The binder covers a mixed surface on a PIN domain protein from Halobacteria: a patch of prolines and aromatic rings, a short strand, and a polar loop running out of a helix. The starting design, an 81-residue minibinder, meets this surface mainly with its second and third helices.

Target sequence: MNRDTPVPLFIDTGGFYAAYVEDDSNHDRAAAVFETVQAGQRYGPIFTSQYVLAELAAVILYRKSHRRAVSTIDEIRSSETINILPVTERTFDAAYDQFAQYSDQEIAFFDHLGGSLAREYDIDHVFTFDPDDFRMLEFTVVPDDTGEG

Starting binder: MTLRELIEEFHEAADKAGTKLEKRGAWNDFNIKLYEKFKDSPHELLGMAKIMREAVRADAPIEETEKRLLDYHRAYREANA

Predicted structure:
Amino acid sequence: MNRDTPVPLFIDTGGFYAAYVEDDSNHDRAAAVFETVQAGQRYGPIFTSQYVLAELAAVILYRKSHRRAVSTIDEIRSSETINILPVTERTFDAAYDQFAQYSDQEIAFFDHLGGSLAREYDIDHVFTFDPDDFRMLEFTVVPDDTGEG
Amino acid sequence: MTLRELIEEFHEAADKAGTKLEKRGAWNDFNIKLYEKFKDSPHELLGMAKIMREAVRADAPIEETEKRLLDYHRAYREANA
């Protein structure tokens, strides 16, 4: 009944970066998560956001190249597995209000935005290599909490 | 919104798409709405998601995919009523 049901997963910028950038120290762990995602038994459906793609493009452009940034974003946008969530004004405002409220914790606004968007869609699991911030926001962090890789 | 209405909305968006990427965008939007509608029926959602992935991978005709989804939904409801 409730065993073997795959859980929805949100992919953060760090998860994509580690998976697509072969020299990243988390690359092998990220590849293992993507293999699990492709198997379709543990995680599904798979989500990310327009803002994650924007941030990922900026990071790859800065650290690698424009050509790498374009090819990575094109691949994600054409994926038959990954669904890209839009950010609405309501979601942005909720994320900002949360950011302002967490004044004694230095969680990045992008993490608040991702958290608010994932909450909106009842997504409890986040693929990231920034586990402390997403644990603080009360998510289950893949792979640190779940053991892949 | 009913599954048939969601499928009709998808069909209109896919017909307007001028590029492969725009058509994938239509699939993306449909998948999100399918999740929202069926997230409380996760085994049914899993089966529908499989149908959608196969259709995208095969570049299947929209009408064929619509029939598969509606037939699956009907069969699932009958087996689980």

All the structures and effects on binding here come from computation, and none has been measured. Each mutant is built on, and compared with, the current lead, meaning the best design so far.

## Mutant 1: positions 35 and 39

In this model, Y to I at position 35 with K to R at position 39 appears to leave the binder far worse at binding. In the lead, Y35 on helix 2 nestles against target P8, P45, F47 and Y121 and hydrogen-bonds to the Y121 backbone, while loop residue K39 forms a salt bridge with target D122. The mutant cannot be placed reliably. Arginine keeps the charge, so the missing ring is the likelier cause, though it isn't isolated.

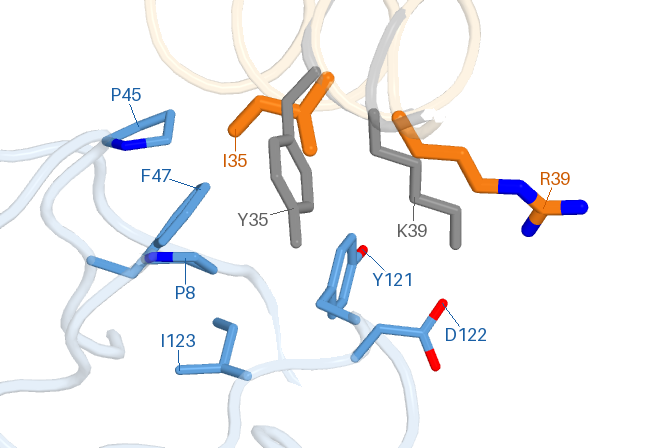
Y to I at position 35 and K to R at position 39, overlaid on the earlier pose near target F47, Y121 and D122, with old side chains gray, new ones orange and target residues blue. Dashes in these pictures mark polar contacts in a single prediction; the text follows the consensus of the predictions, so the two can differ.

## Mutant 2: positions 18 and 28

The variant with G to K at position 18 and N to T at position 28 is predicted to bind far less strongly than the current lead. Loop residue G18 has no steady target contact, but N28 on helix 2 lies against target N83 and I84, hydrogen-bonding to the I84 backbone. No convincing complex emerges. Threonine may be too short for that bond, or the loop may need glycine's flexibility.

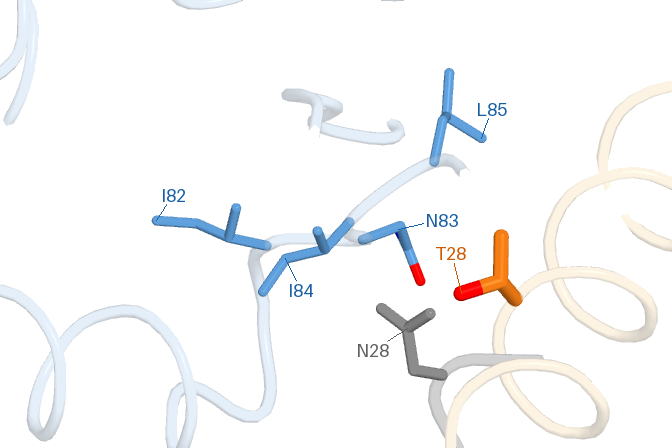
N to T at position 28, beside target N83 and I84.

## Mutant 3: positions 31 and 35

N to E at position 31 plus Y to F at position 35: a far poorer predicted binder. The lead's N31, on helix 2, hydrogen-bonds to target N83. Glutamate replaces that amide with a charge, and phenylalanine lacks the hydroxyl for bonding to the target Y121 backbone. The mutant's position is uncertain, and either change could be responsible.

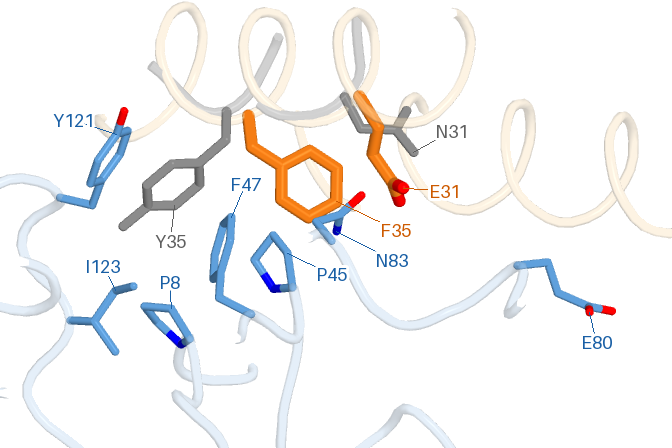
N to E at position 31 and Y to F at position 35, overlaid on the earlier pose near target N83 and Y121.

## Mutant 4: positions 32 and 35

In this model, I to A at position 32 with Y to F at position 35 appears to weaken binding greatly. Binder I32 rests on target L85 and Y121, which alanine probably cannot cover, and the hydroxyl at 35 is missing again. There is no dependable pose from which to read new contacts.

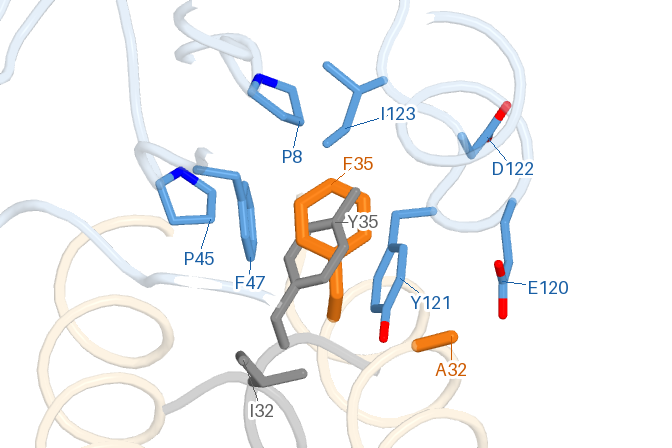
I to A at position 32 and Y to F at position 35, near target F47 and Y121.

## Mutant 5: positions 24 and 31

Combining R to E at position 24 with N to G at position 31 gives a variant expected to bind far less strongly. Binder R24 on helix 2 touches target S78 and hydrogen-bonds to the S79 backbone, whereas the mutant finds no clear placement. Glutamate cannot donate such a bond, and glycine both removes the partner of target N83 and may loosen the helix.

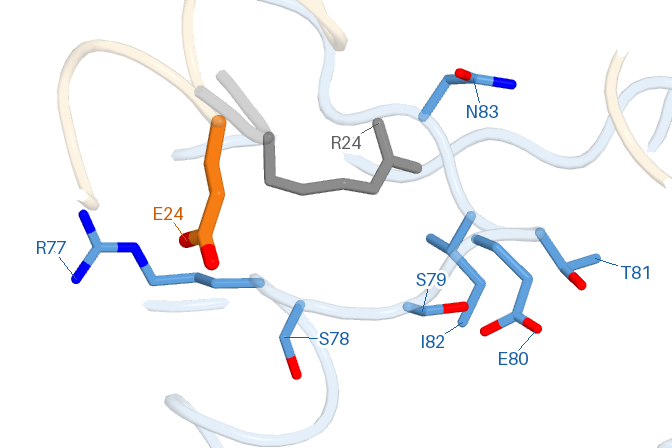
R to E at position 24, overlaid on the earlier pose beside target S78 and S79.

## Mutant 6: positions 21 and 35

L to V at position 21 plus Y to N at position 35: computed to be a much poorer binder. The lead's L21, early in helix 2, leans on target R77. Both replacements are smaller, and asparagine seems a poor fit for the target's prolines and aromatics, but the complex is too uncertain to confirm this.

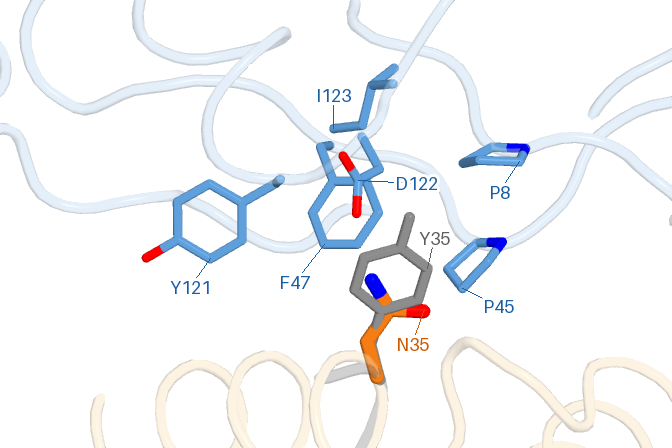
Y to N at position 35, overlaid on the earlier pose among target P8, P45, F47 and Y121.

## Mutant 7: positions 24 and 66

In this model, R to K at position 24 with E to I at position 66 appears to leave the binder far better at binding. Where arginine bonds to the backbone of target S79, lysine reaches the backbones of R77, S79 and I82. Its compact ammonium group plausibly suits the carbonyls exposed where the target helix ends. Position 66, on helix 4, has no steady contact either way, so lysine is the likelier contributor.

Elsewhere, binder W27 and H43 gain bonds to the backbones of target E80 and D4, respectively, while binder N31 loses its bond to N83. Both mutations carry forward into the new lead.

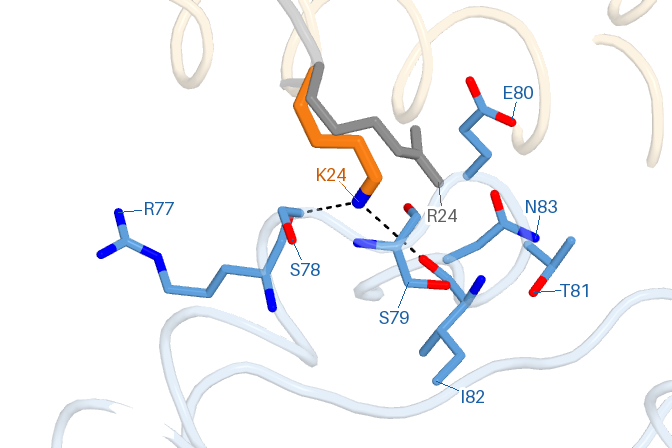
R to K at position 24, beside target R77, S79 and I82.

## Mutant 8: positions 43 and 53

The variant with H to Y at position 43 and R to Y at position 53 is predicted to bind less strongly than the current lead. Both sit on helix 3. Y43 keeps the bond to the target D4 backbone but shifts from P6 to T5, and Y53 hydrogen-bonds to target E80 where arginine packs against it. Binder L46 loses contact with target G44 and P45, which may explain the decline.

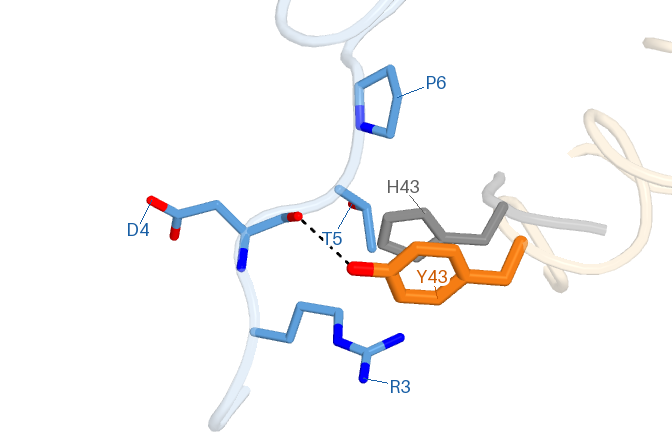
H to Y at position 43, near target D4, T5 and P6.

## Mutant 9: positions 24 and 45

K to H at position 24 plus L to D at position 45: a far poorer binder, by prediction. Histidine keeps the backbone bonds to target R77 and S79 but misses I82. On helix 3, binder L45 sits against target P45, which aspartate only grazes. Putting a charge beside that nonpolar ring is probably costly, and new bonds from binder N31 do not compensate.

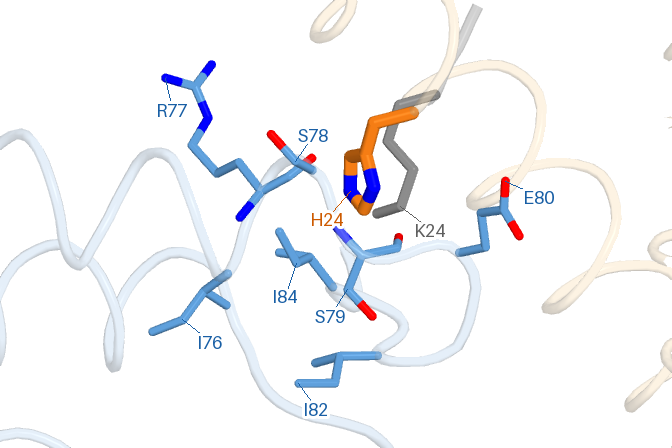
K to H at position 24, beside target R77, S79 and I82.

## Mutant 10: positions 21 and 46

In this model, L to R at position 21 with L to G at position 46 appears to leave binding far weaker. R21 still touches target R77 but brings like charges together. The lead's L46, on helix 3, covers target P6, G44 and P45, whereas glycine merely brushes T5. Repulsion and lost packing could both contribute.

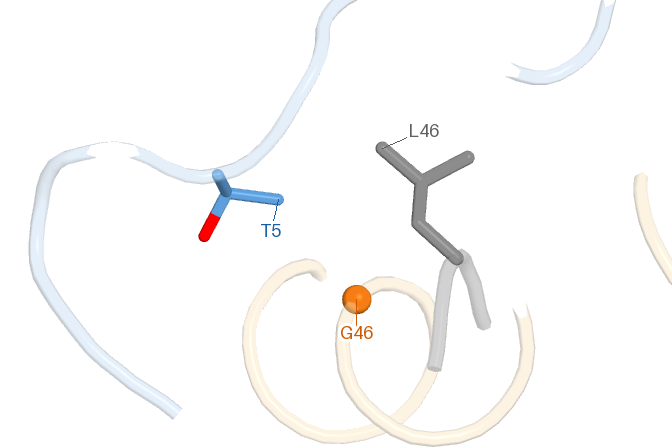
L to G at position 46 near target T5, with the old binder overlaid on the new pose.

## Mutant 11: positions 31 and 39

With N to H at position 31 and K to N at position 39, the variant is expected to bind far less strongly. Binder N31 hardly reaches target N83 in this lead, while K39 pairs with target D122. Losing that charge pair is a plausible cause, as is histidine's bulk, but there is no trustworthy structure to check.

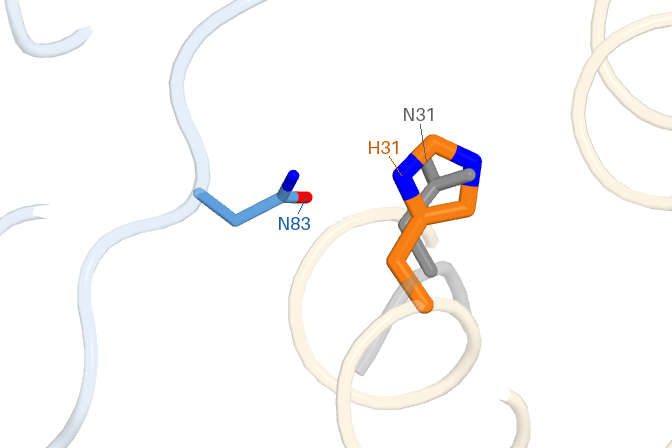
N to H at position 31, beside target N83.

## Mutant 12: positions 43 and 46

H to Y at position 43 plus L to I at position 46: modelled as a much poorer binder. Y43 now only skims target D4 and T5, without histidine's backbone bond. I46 keeps target P6 but loses G44 and P45. Isoleucine is as greasy as leucine but branches closer to the backbone, so shape may matter here.

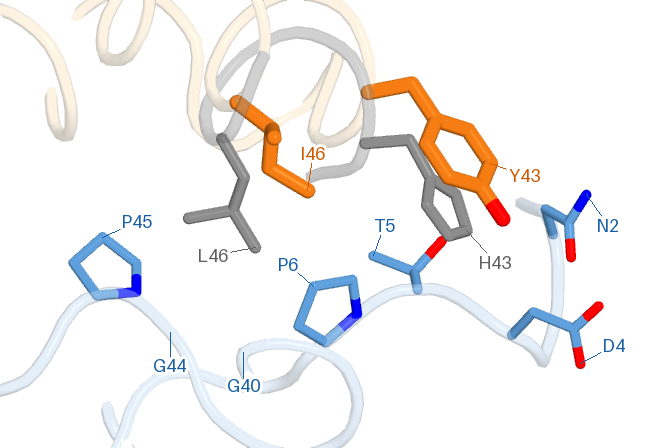
H to Y at position 43 and L to I at position 46, near target D4, P6, G44 and P45.

## Mutant 13: positions 31 and 43

In this model, N to T at position 31 with H to W at position 43 appears to weaken binding sharply. T31 makes fuller contact with target N83, while W43 lies on target D4 without histidine's hydrogen bond or P6 contact. Binder K24 and W27 also lose bonds to target R77 and E80, suggesting a disturbance that spreads along the interface.

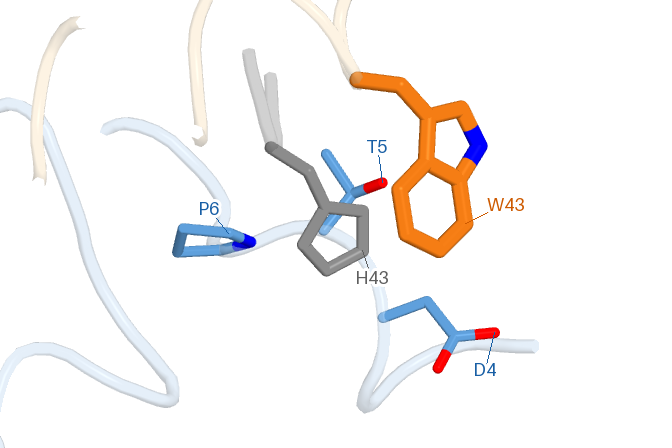
H to W at position 43, near target D4, T5 and P6.

## Mutant 14: positions 36 and 40

The variant with E to L at position 36 and D to E at position 40 is predicted to bind more strongly than the current lead. Position 36, on helix 2, touches target Y121 before and after, and loop position 40 makes no steady contact. The contacts therefore don't explain the gain, although leucine may be a better neighbour for an aromatic ring than a carboxylate is. Both mutations are kept.

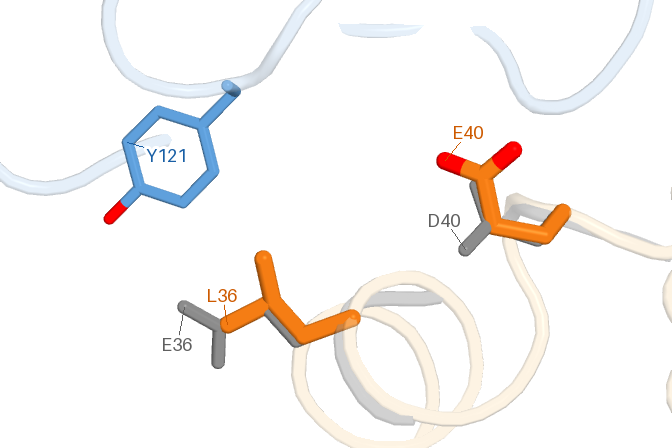
E to L at position 36 and D to E at position 40, with target Y121.

## Mutant 15: positions 27 and 48

W to L at position 27 plus M to L at position 48: a better predicted binder. On helix 2, L27 gives up tryptophan's packing and backbone bond at target E80. However, binder N31 regains its bond to target N83, and binder R53 settles against target E80 and T81. Removing the bulky ring may let these residues fit better. Position 48, on helix 3, has no steady target contact but could act through the fold. This becomes the lead.

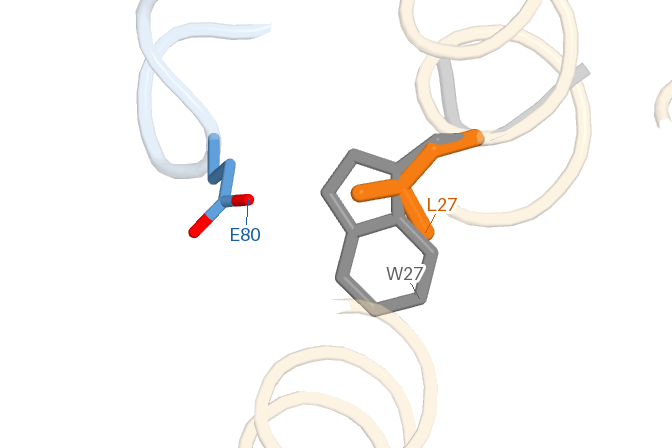
W to L at position 27, beside target E80.

## Mutant 16: positions 31 and 46

In this model, N to A at position 31 with L to D at position 46 appears to leave the binder far worse off. Alanine cannot hydrogen-bond to target N83. D46 retains target P6 but loses G44 and P45, and binder P42 and H43 also slip off P6. An acid probably suits this nonpolar patch badly.

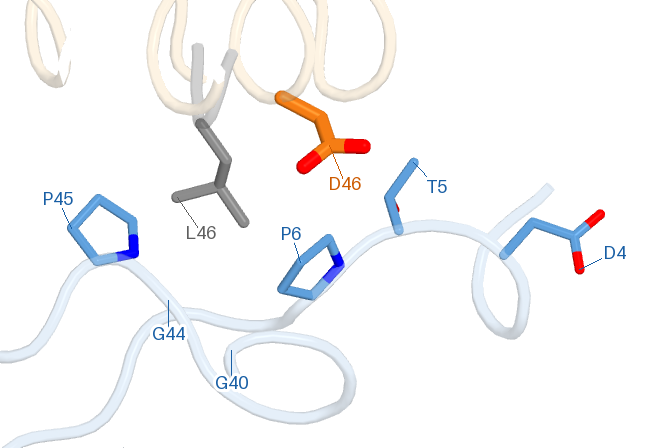
L to D at position 46, near target P6, G44 and P45.

## Mutant 17: positions 21 and 46

Pairing L to E at position 21 with L to R at position 46 gives weaker computed binding than the current lead. Despite its opposite charge, E21 scarcely meets target R77, where leucine packs. R46 keeps target P6 and trades G44 and P45 for a bond to the Q41 backbone. Its long chain and new bond may partly make up for the leucine.

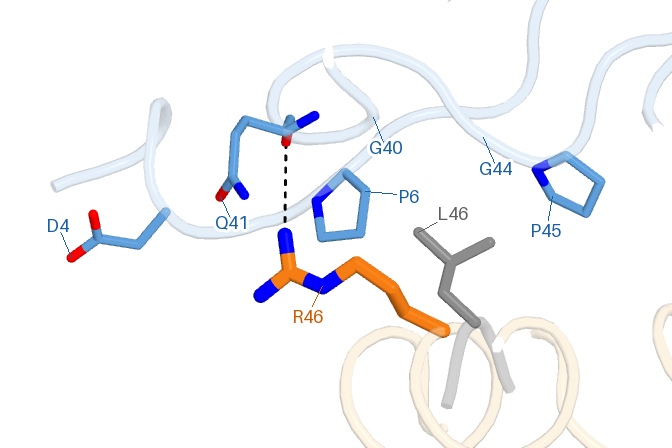
L to R at position 46, near target P6, Q41 and P45.

## Mutant 18: positions 21 and 43

L to E at position 21 plus H to S at position 43: expected to be a poorer binder. E21 again makes little contact with target R77. Serine gives up histidine's packing on target P6 and only brushes T5, and binder P42 loses P6 too. Thinner packing at either site could account for the result.

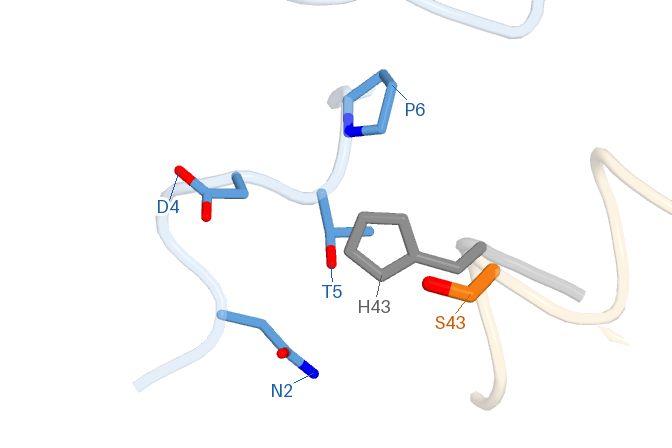
H to S at position 43, near target T5 and P6.

## The resulting design

The best design overall is mutant 15, predicted to bind far better than the start, with a confidently modelled interface. It carries R to K at position 24, W to L at position 27, E to L at position 36, D to E at position 40, M to L at position 48 and E to I at position 66.

Final binder: MTLRELIEEFHEAADKAGTKLEKKGALNDFNIKLYLKFKESPHELLGLAKIMREAVRADAPIEETIKRLLDYHRAYREANA

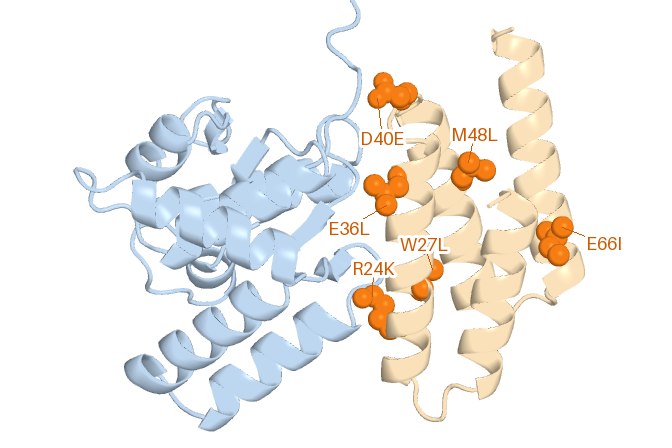
The whole final complex, with the target pale blue, the binder pale orange and side chains that differ from the start as orange spheres.

Because the mutations come in pairs, preferences at single positions are inferences. On the target's polar side, the predictions favor lysine at binder position 24 for the backbone of target R77, S79 and I82, and asparagines at 28 and 31 for the strand at target N83 and I84. Leucine at 21 covers target R77, while binder R53 and R57 engage target E80, with leucine apparently sufficient at 27.

On the proline and aromatic side, they favor tyrosine at binder position 35, supplying both a ring and a hydroxyl, and aliphatic residues at 32, 36 and 45. Histidine at 43 and leucine at 46 fit around target P6, and a positive charge at 39 pairs with target D122. The predictions argue against acids at 45 or 46, either charge at 21, larger rings at 43, and even conservative replacements for binder Y35 or L46.